Scientist: The target is the C-terminal OB-fold domain-containing protein ChsH2, from bacteria. The site is a stretch of its strands and the loops around them.

Target sequence: MSAEFVSDLPSEVAPETSCPPIRSGIFTHSVSGENDEPSLLGGYCCACDSYHFPRSRYCRRCLGAVEEARIGGSGRIYSFTAVRTKPPFGLPQPYGVGFVDLTHSGLRVLGLIDPGSIDDCVIGDPVVLAVKPLGHDGTGQACLRPYFTLMKNDTKPAGSRA

Starting 64-residue minibinder: GPKIKIENAEHVERDGEPRLRITLRNVKTDETVTFEVPAELPHSVTLPDKPDEVQGDDVTIVPQ

Co-folded model of the target and the binder:
């Protein structure tokens, strides 16, 4: 298969397709090339009807197999703060970190929050996962990282309380 | 508001490795838990109803 299939567009994809994920198995990335929304990846135990993050191979409750599962990428901010100390790995200073209640799985997960959104975040705000180049890995190679971004609304007032 | 607040989050080093150190406060009991996660990707953590039971990859509970 040749580059002819990607010649239609000015390609931000070419730099991003050469940009590996910071970690495999934690979030969806460029795997499909389809219109899939980004999602964190965790585990699901059918016997217990429960989601887990991170995924373990076996369920702690029943010792049954745990399947890899999309646990969601949309949710609402449960709590958050800004990380203001100098970060490693080329991460922005400051950046956001918080817990997000994922709609699909019901899990409350820790995650990065878009630094451009820190001053606009309000607890309870809807967010969606983005998977894009952000910083680098331990070898200095640029990499994809998941981070939550505020969902924009037509009527959402800016400057609401946090 | 949330029962569990992130009181502090800062970068530290542990055995030469960069970590993100997070302190959680239970606003009902005023108890805190401090834990560290790898600074590379702090996503692999979930927060159940009991914050002293933080779950995740490479999570280190910092003794009080």
């Amino acid at each position: 298969m040749s580059a002819e299939f990607v010649s239609d567009l000015p390609s931000e994809v070419a730099p991003e397709t050469s940009c590996p994920p910071i970690r495999s198995g934690i979030f969806t990335h460029s795997v499909s090339g389809e219109n899939d929304e980004p999602s964190l990846l965790g585990g699901y135990c059918c016997a217990c009807d429960s989601y887990h993050f991170p995924r373990s191979r076996y369920c702690r409750r029943c010792l049954g197999a745990v399947e890899e599962a999309r646990i969601g990428g949309s949710g609402r901010i449960y709590s958050f703060t800004a990380v203001r100390t100098k970060p490693p790995f080329g991460l922005p200073q400051p950046y956001g970190v918080g817990f997000v209640d994922l709609t699909h799985s019901g899990l409350r997960v820790l995650g990065l929050i878009d630094p451009g959104s820190i001053d606009d975040c309000v607890i309870g705000d809807p967010v969606v996962l983005a998977v894009k180049p952000l910083g680098h890995d331990g070898t200095g190679q640029a990499c994809l990282r998941p981070y939550f971004t505020l969902m924009k609304n037509d009527t959402k007032p800016a400057g609401s309380r946090a | 508001g949330p029962k569990i607040k992130i009181e502090n989050a800062e970068h530290v080093e542990r055995d030469g490795e960069p970590r993100l150190r997070i302190t959680l406060r239970n606003v009902k009991t005023d108890e805190t838990v401090t834990f560290e996660v790898p600074a590379e990707l702090p996503h692999s953590v979930t927060l159940p109803d009991k914050p002293d039971e933080v779950q995740g990859d490479d999570v280190t509970i910092v003794p009080q």

Colleague: All structures here are computed, and every verdict on binding rests on a predicted interface score, not a measurement. Each design is compared with the parent sequence, the best so far, which stays unless beaten.

Scientist: What about H11T and E13M in the binder's first strand, with L41N and H43I in its loop?

Colleague: Predicted affinity is about unchanged. T11 keeps a backbone hydrogen bond to target T85 but loses Y95, and N41 retains only target I22. I43 reaches target L40 while leaving L112. Position 13 makes no lasting contact either way.

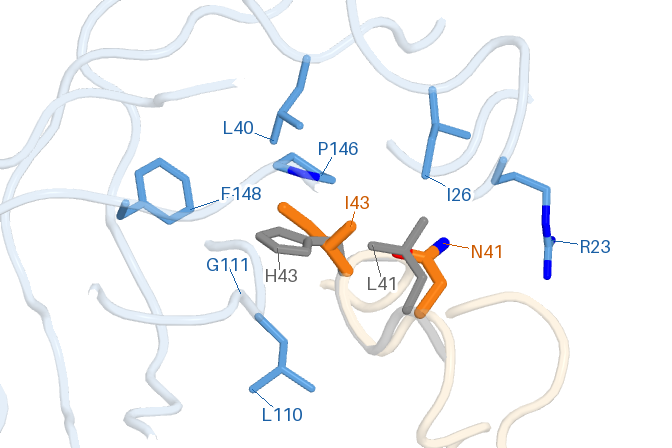
H43I and L41N near target R23, I26, L40 and P146, with old side chains gray, new ones orange and target residues blue. The close-ups each come from a single predicted structure, whose polar contacts are dashed; only those that persist from model to model count as bonds in the text.

Scientist: And L24M, in the second strand?

Colleague: It is level with the parent sequence by the score. Methionine rests against target F99 as leucine does, so either greasy side chain seems to serve.

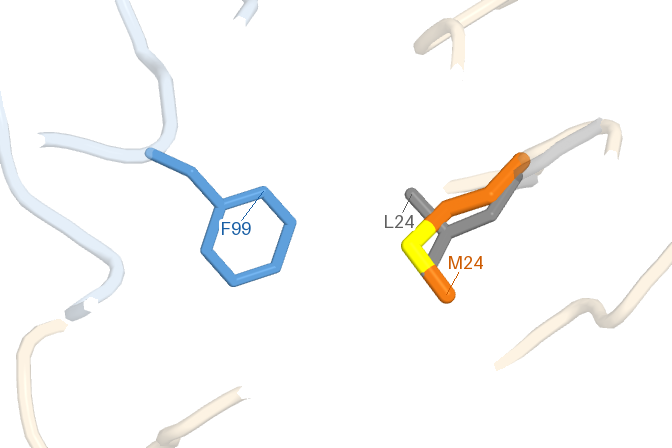
L24M beside target F99.

Scientist: What does H43F do in the loop?

Colleague: Predicted affinity increases, and this becomes the parent sequence. Histidine's hydrogen bond to the backbone of target L112 goes, but phenylalanine keeps contact with G111, L112 and P146 and adds L40 and F148. A nonpolar ring probably suits that hydrophobic pocket better.

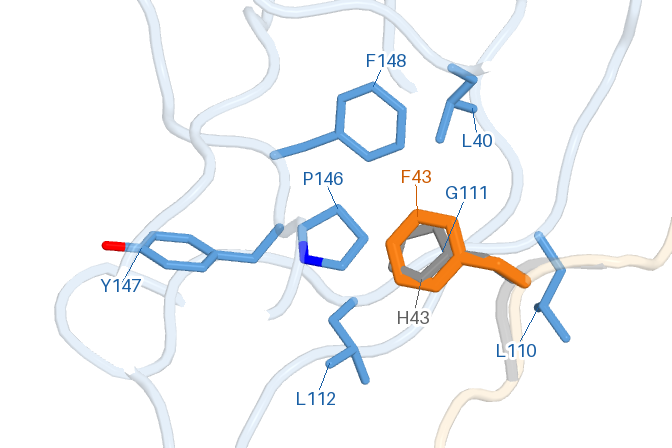
H43F among target L40, L112, P146 and F148.

Scientist: Next, K3A near the N-terminus, A9Y in the first strand, and E40R and P42E in the loop?

Colleague: That design is far inferior by the score. A3 keeps its backbone bond to target Y78, and Y9 meets target V83. R40 loses glutamate's salt bridge to target R23 and its backbone bond to R145, while E42 pairs with R23 but leaves L112. Reversing a charge among arginines may hurt, though no swap is isolated.

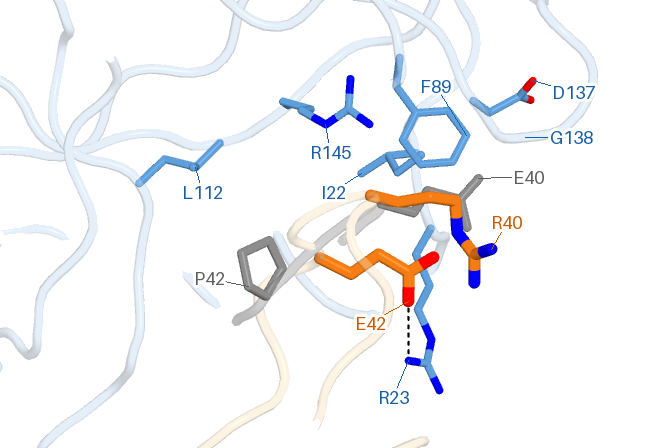
E40R and P42E near target R23, F89, L112 and R145.

Scientist: How does H11M fare?

Colleague: It is expected to be a weaker binder. Methionine still lies against target P87, P88 and Y95, but the hydrogen bonds to T85 and Y95 disappear. Nonpolar contact alone apparently cannot replace them.

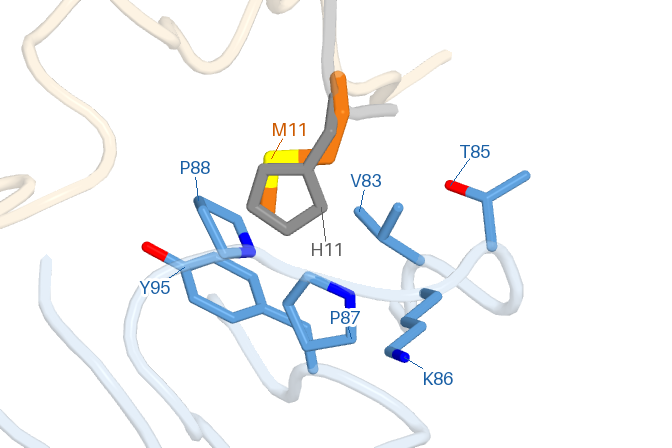
H11M beside target T85, P87, P88 and Y95.

Scientist: Suppose I6W in the first strand comes with the loop swaps V45F, L47W and G56Y?

Colleague: Predicted affinity decreases. W6 spreads onto target V97 and L110, but F45 loses valine's backbone pairing with L110. W47 gives up leucine's contacts with target Y78, F99 and R108, and Y56 finds no partner. The loop's looser hold may outweigh the added contact.

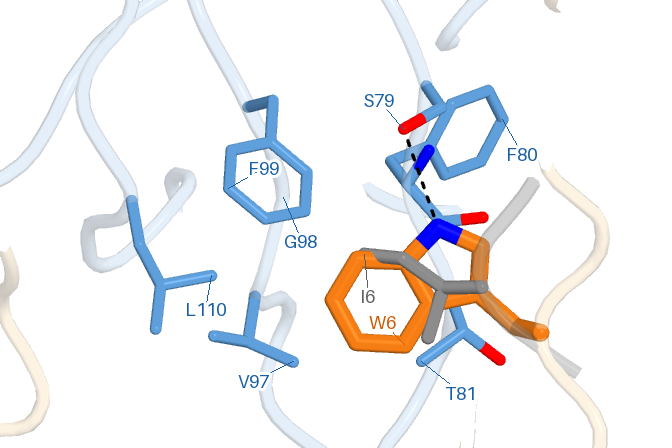
I6W near target S79, V97, F99 and L110.

Scientist: And I4F in the first strand, plus P42D, V45L and D57M in loops?

Colleague: By the model, it is less likely to bind. F4 keeps the backbone bond to target Y78 but not the side-chain contact. D42 trades target L112 for a salt bridge with R23, L45 loses the backbone pairing with L110, and M57 stays on P54. Any of those losses could matter.

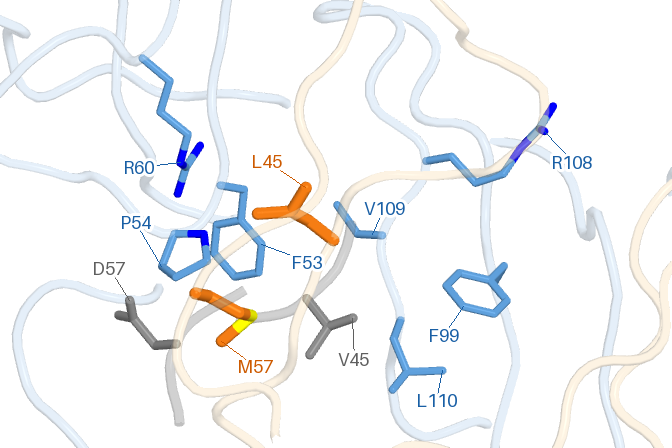
V45L and D57M near target P54, R108 and L110.

Scientist: What about H11T alone?

Colleague: It is inferior by the score. Threonine hydrogen-bonds to target T85 and touches P88, but no longer reaches V83, K86, P87 or Y95. Histidine seems to offer both reach and polarity; in the earlier combination, other differences may mask the cost.

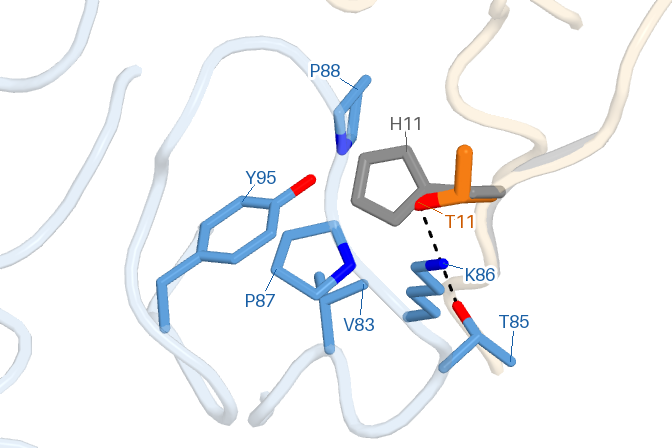
H11T beside target T85, P88 and Y95.

Scientist: Does K5E, in the first strand, matter?

Colleague: Predicted affinity decreases. Neither side chain has a stable partner on the target. Binder T46 loses its contact with target F53, but the contacts don't really explain the result.

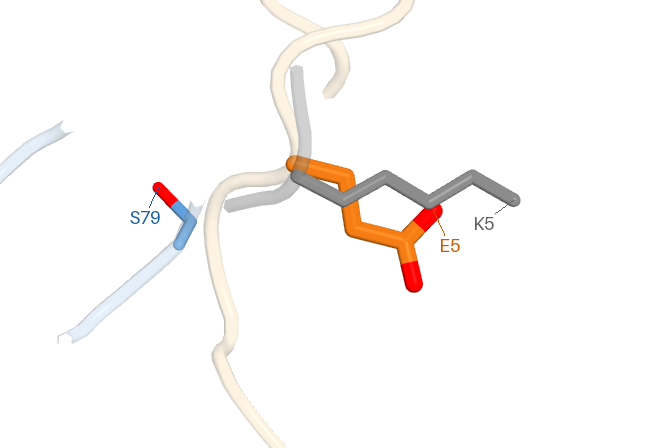
K5E near target S79.

Scientist: Then I6N, with V37Y in the third strand, E40R and P42V?

Colleague: A much weaker binder is expected. N6 hydrogen-bonds to target S79 but loses G98 and F99, and R40 again forfeits the R23 salt bridge. Y37 only grazes target R23, while V42 stays on L112. Lost hydrophobic cover and charge repulsion are both plausible causes.

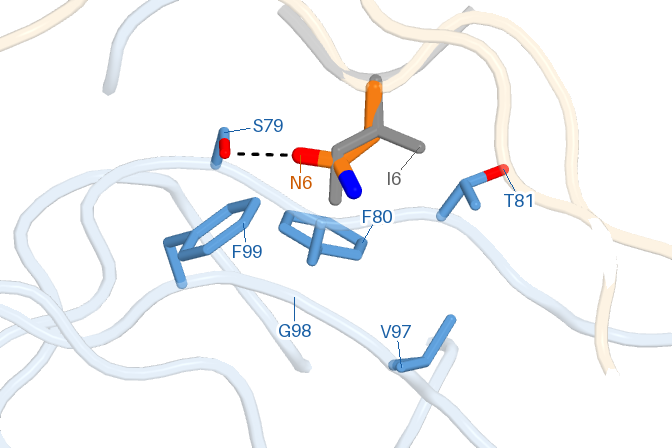
I6N near target S79, T81, G98 and F99.

Scientist: What happens with L41N, P42I, S44A and V45F, all in the loop?

Colleague: This is superior by the score and becomes the parent sequence. N41 largely lets go of target I22, R23, I26 and P146, while I42 moves from L112 to Y95 and L110. A44 leaves target P54 and takes over the backbone pairing with L110, and F45 settles against H52, F53, L107 and V109. Binder E40 loses its salt bridge, but binder F35 gains target F99 and L110. The loop appears to shift register; V45F also occurs in a losing design, so the credit belongs to the set.

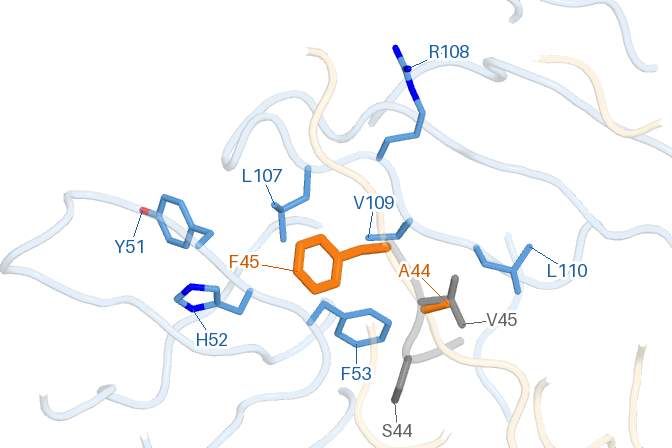
V45F and S44A near target H52, F53, V109 and L110.

Scientist: How about A9S?

Colleague: It is about equally likely to bind, by the model. Both small side chains merely brush target T81 and V83, so the hydroxyl seems to matter little.

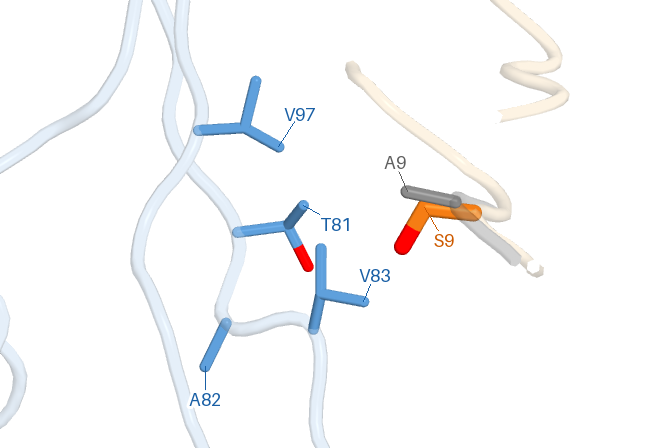
A9S near target T81, A82 and V83.

Scientist: And K3I, A9F, E40Y and N41A together?

Colleague: Predicted affinity decreases sharply. F9 gains target V83 and V97, but I3 loses the backbone bond to Y78, and A41 has no lasting contact. Y40 lies against target R23, abandoning glutamate's contacts with I22, F89 and D137 and its hydrogen bonds to G138 and R145. Those lost anchors may explain the drop.

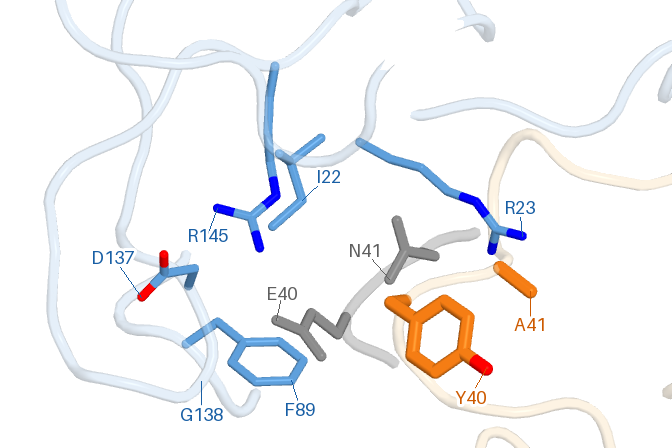
E40Y and N41A near target R23, F89, G138 and R145.

Scientist: What does L20W do in the second strand?

Colleague: By the model, it is far less likely to bind. Leucine sits against target V83 and V97; tryptophan keeps V83 but exchanges V97 for Y95 and L112. Binder H11 loses a hydrogen bond to target T85, and binder A39 leaves P88, suggesting that the large ring displaces its neighbours.

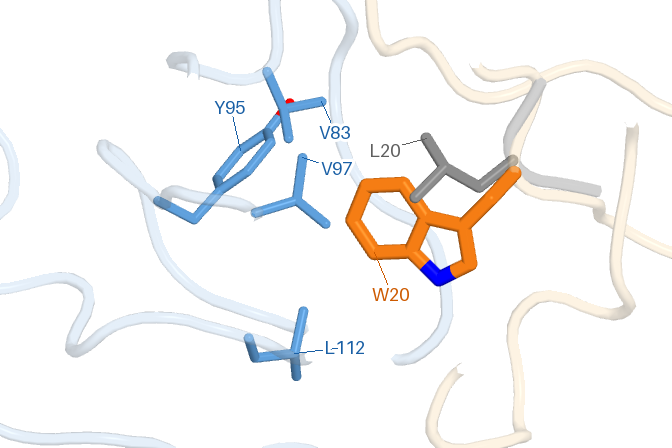
L20W among target V83, Y95, V97 and L112.

Scientist: And L24A?

Colleague: It is expected to be a weaker binder. Alanine no longer reaches target F99, which leucine and methionine both do, so side-chain length probably matters here.

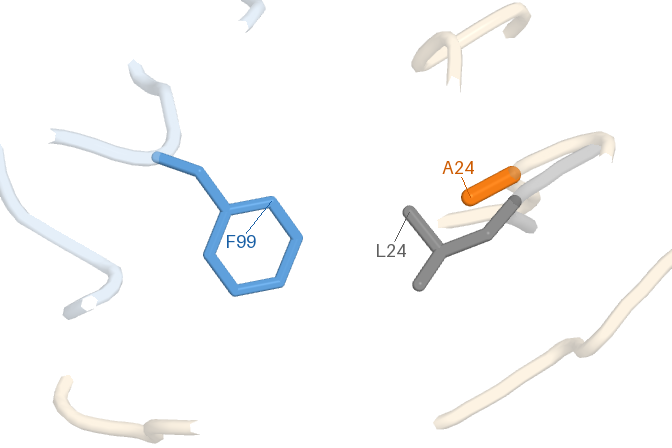
L24A beside target F99.

Scientist: Consider I6L, F35Y in the third strand, A44L and L47N.

Colleague: The design is far inferior by the score. L6 keeps isoleucine's partners, L44 preserves the pairing with target L110, and position 47 has little contact to lose. Y35, however, leaves target F99 and L110. Its hydroxyl may be unwelcome on that nonpolar patch, though the swap isn't tested alone.

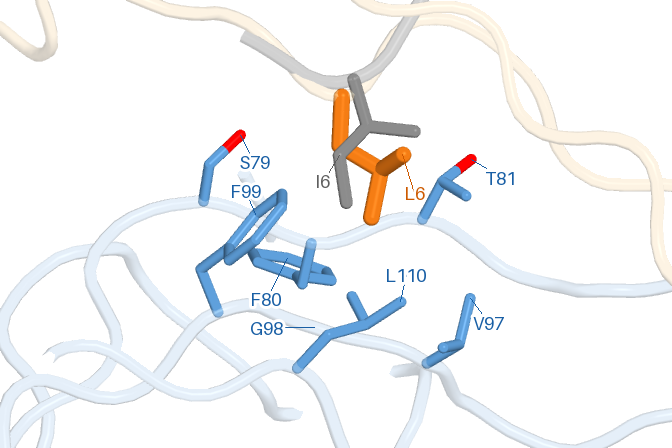
I6L near target S79, F80, V97 and F99.

Scientist: What of I4F, P18D in the second strand, F43L and A44V?

Colleague: There is a large decrease in predicted affinity. F4 gains target F99 but loses the backbone bond to Y78. D18 puts a charge against the nonpolar target residues P88 and F89, which proline probably suits better. L43 trades target P146 for L40, and V44 stays paired with L110. The blame can't be divided.

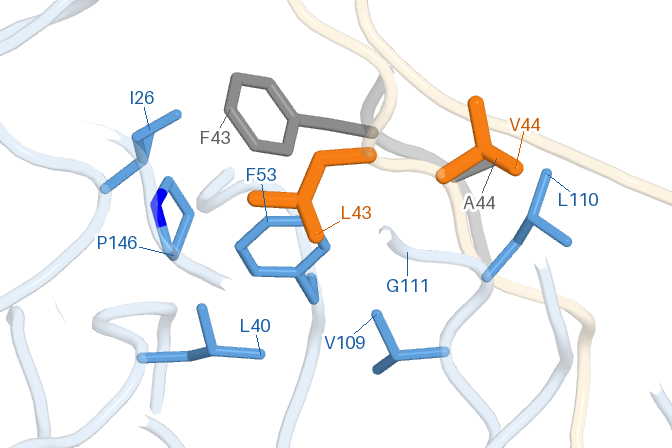
F43L and A44V near target I26, F53, L110 and P146.

Scientist: And L20M, L24K and F35A, with A39I in the loop?

Colleague: This is expected to be a much weaker binder. M20 exchanges target V83 for Y95, K24 brings a charge beside F99, and A35 loses both F99 and L110. I39 stays on target P88 and F89. Binder A44 also loses its backbone pairing, so thinning the hydrophobic core of the interface may unsettle the loop.

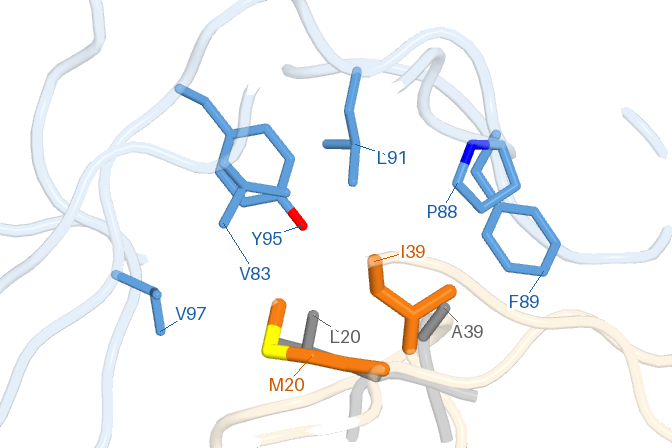
A39I and L20M near target V83, P88, F89 and Y95.

Scientist: Which design is best overall?

Colleague: The one carrying H43F plus L41N, P42I, S44A and V45F. It is far superior to the start by the score, with a confidently predicted interface.

Final sequence: GPKIKIENAEHVERDGEPRLRITLRNVKTDETVTFEVPAENIFAFTLPDKPDEVQGDDVTIVPQ

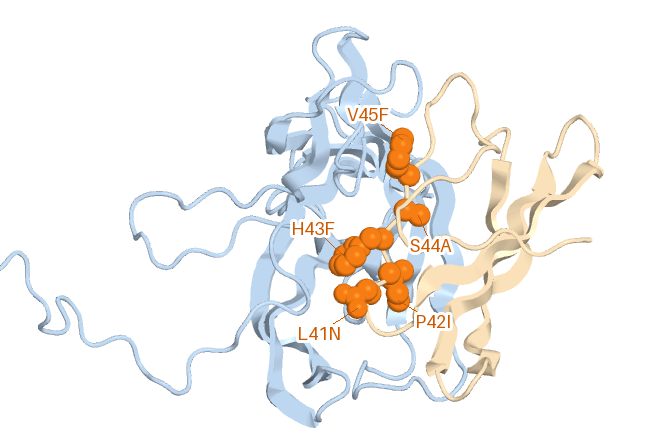
The final complex, with the target pale blue, the binder pale orange and side chains that differ from the start as orange spheres.

Scientist: So what does this target want from a binder?

Colleague: The predictions favor nonpolar side chains sized to fit its strands: binder I6, L20, F35 and leucine or methionine at 24, together covering target V83, V97, F99 and L110. In the loop they favor phenylalanine at binder 43, and I42, A44 and F45 as a group, with backbone pairing to target L110 and R108. At the edges, they favor binder H11 bonding to target T85 and Y95, and backbone bonds from binder positions 3 and 4 to target Y78.

They disfavor tryptophan at binder 20, alanine at 24, glutamate at 5, and methionine or threonine at 11. On weaker evidence, from combined swaps only, they also favor keeping binder E40 and holding charged or polar groups away from the patches around target F89 and F99.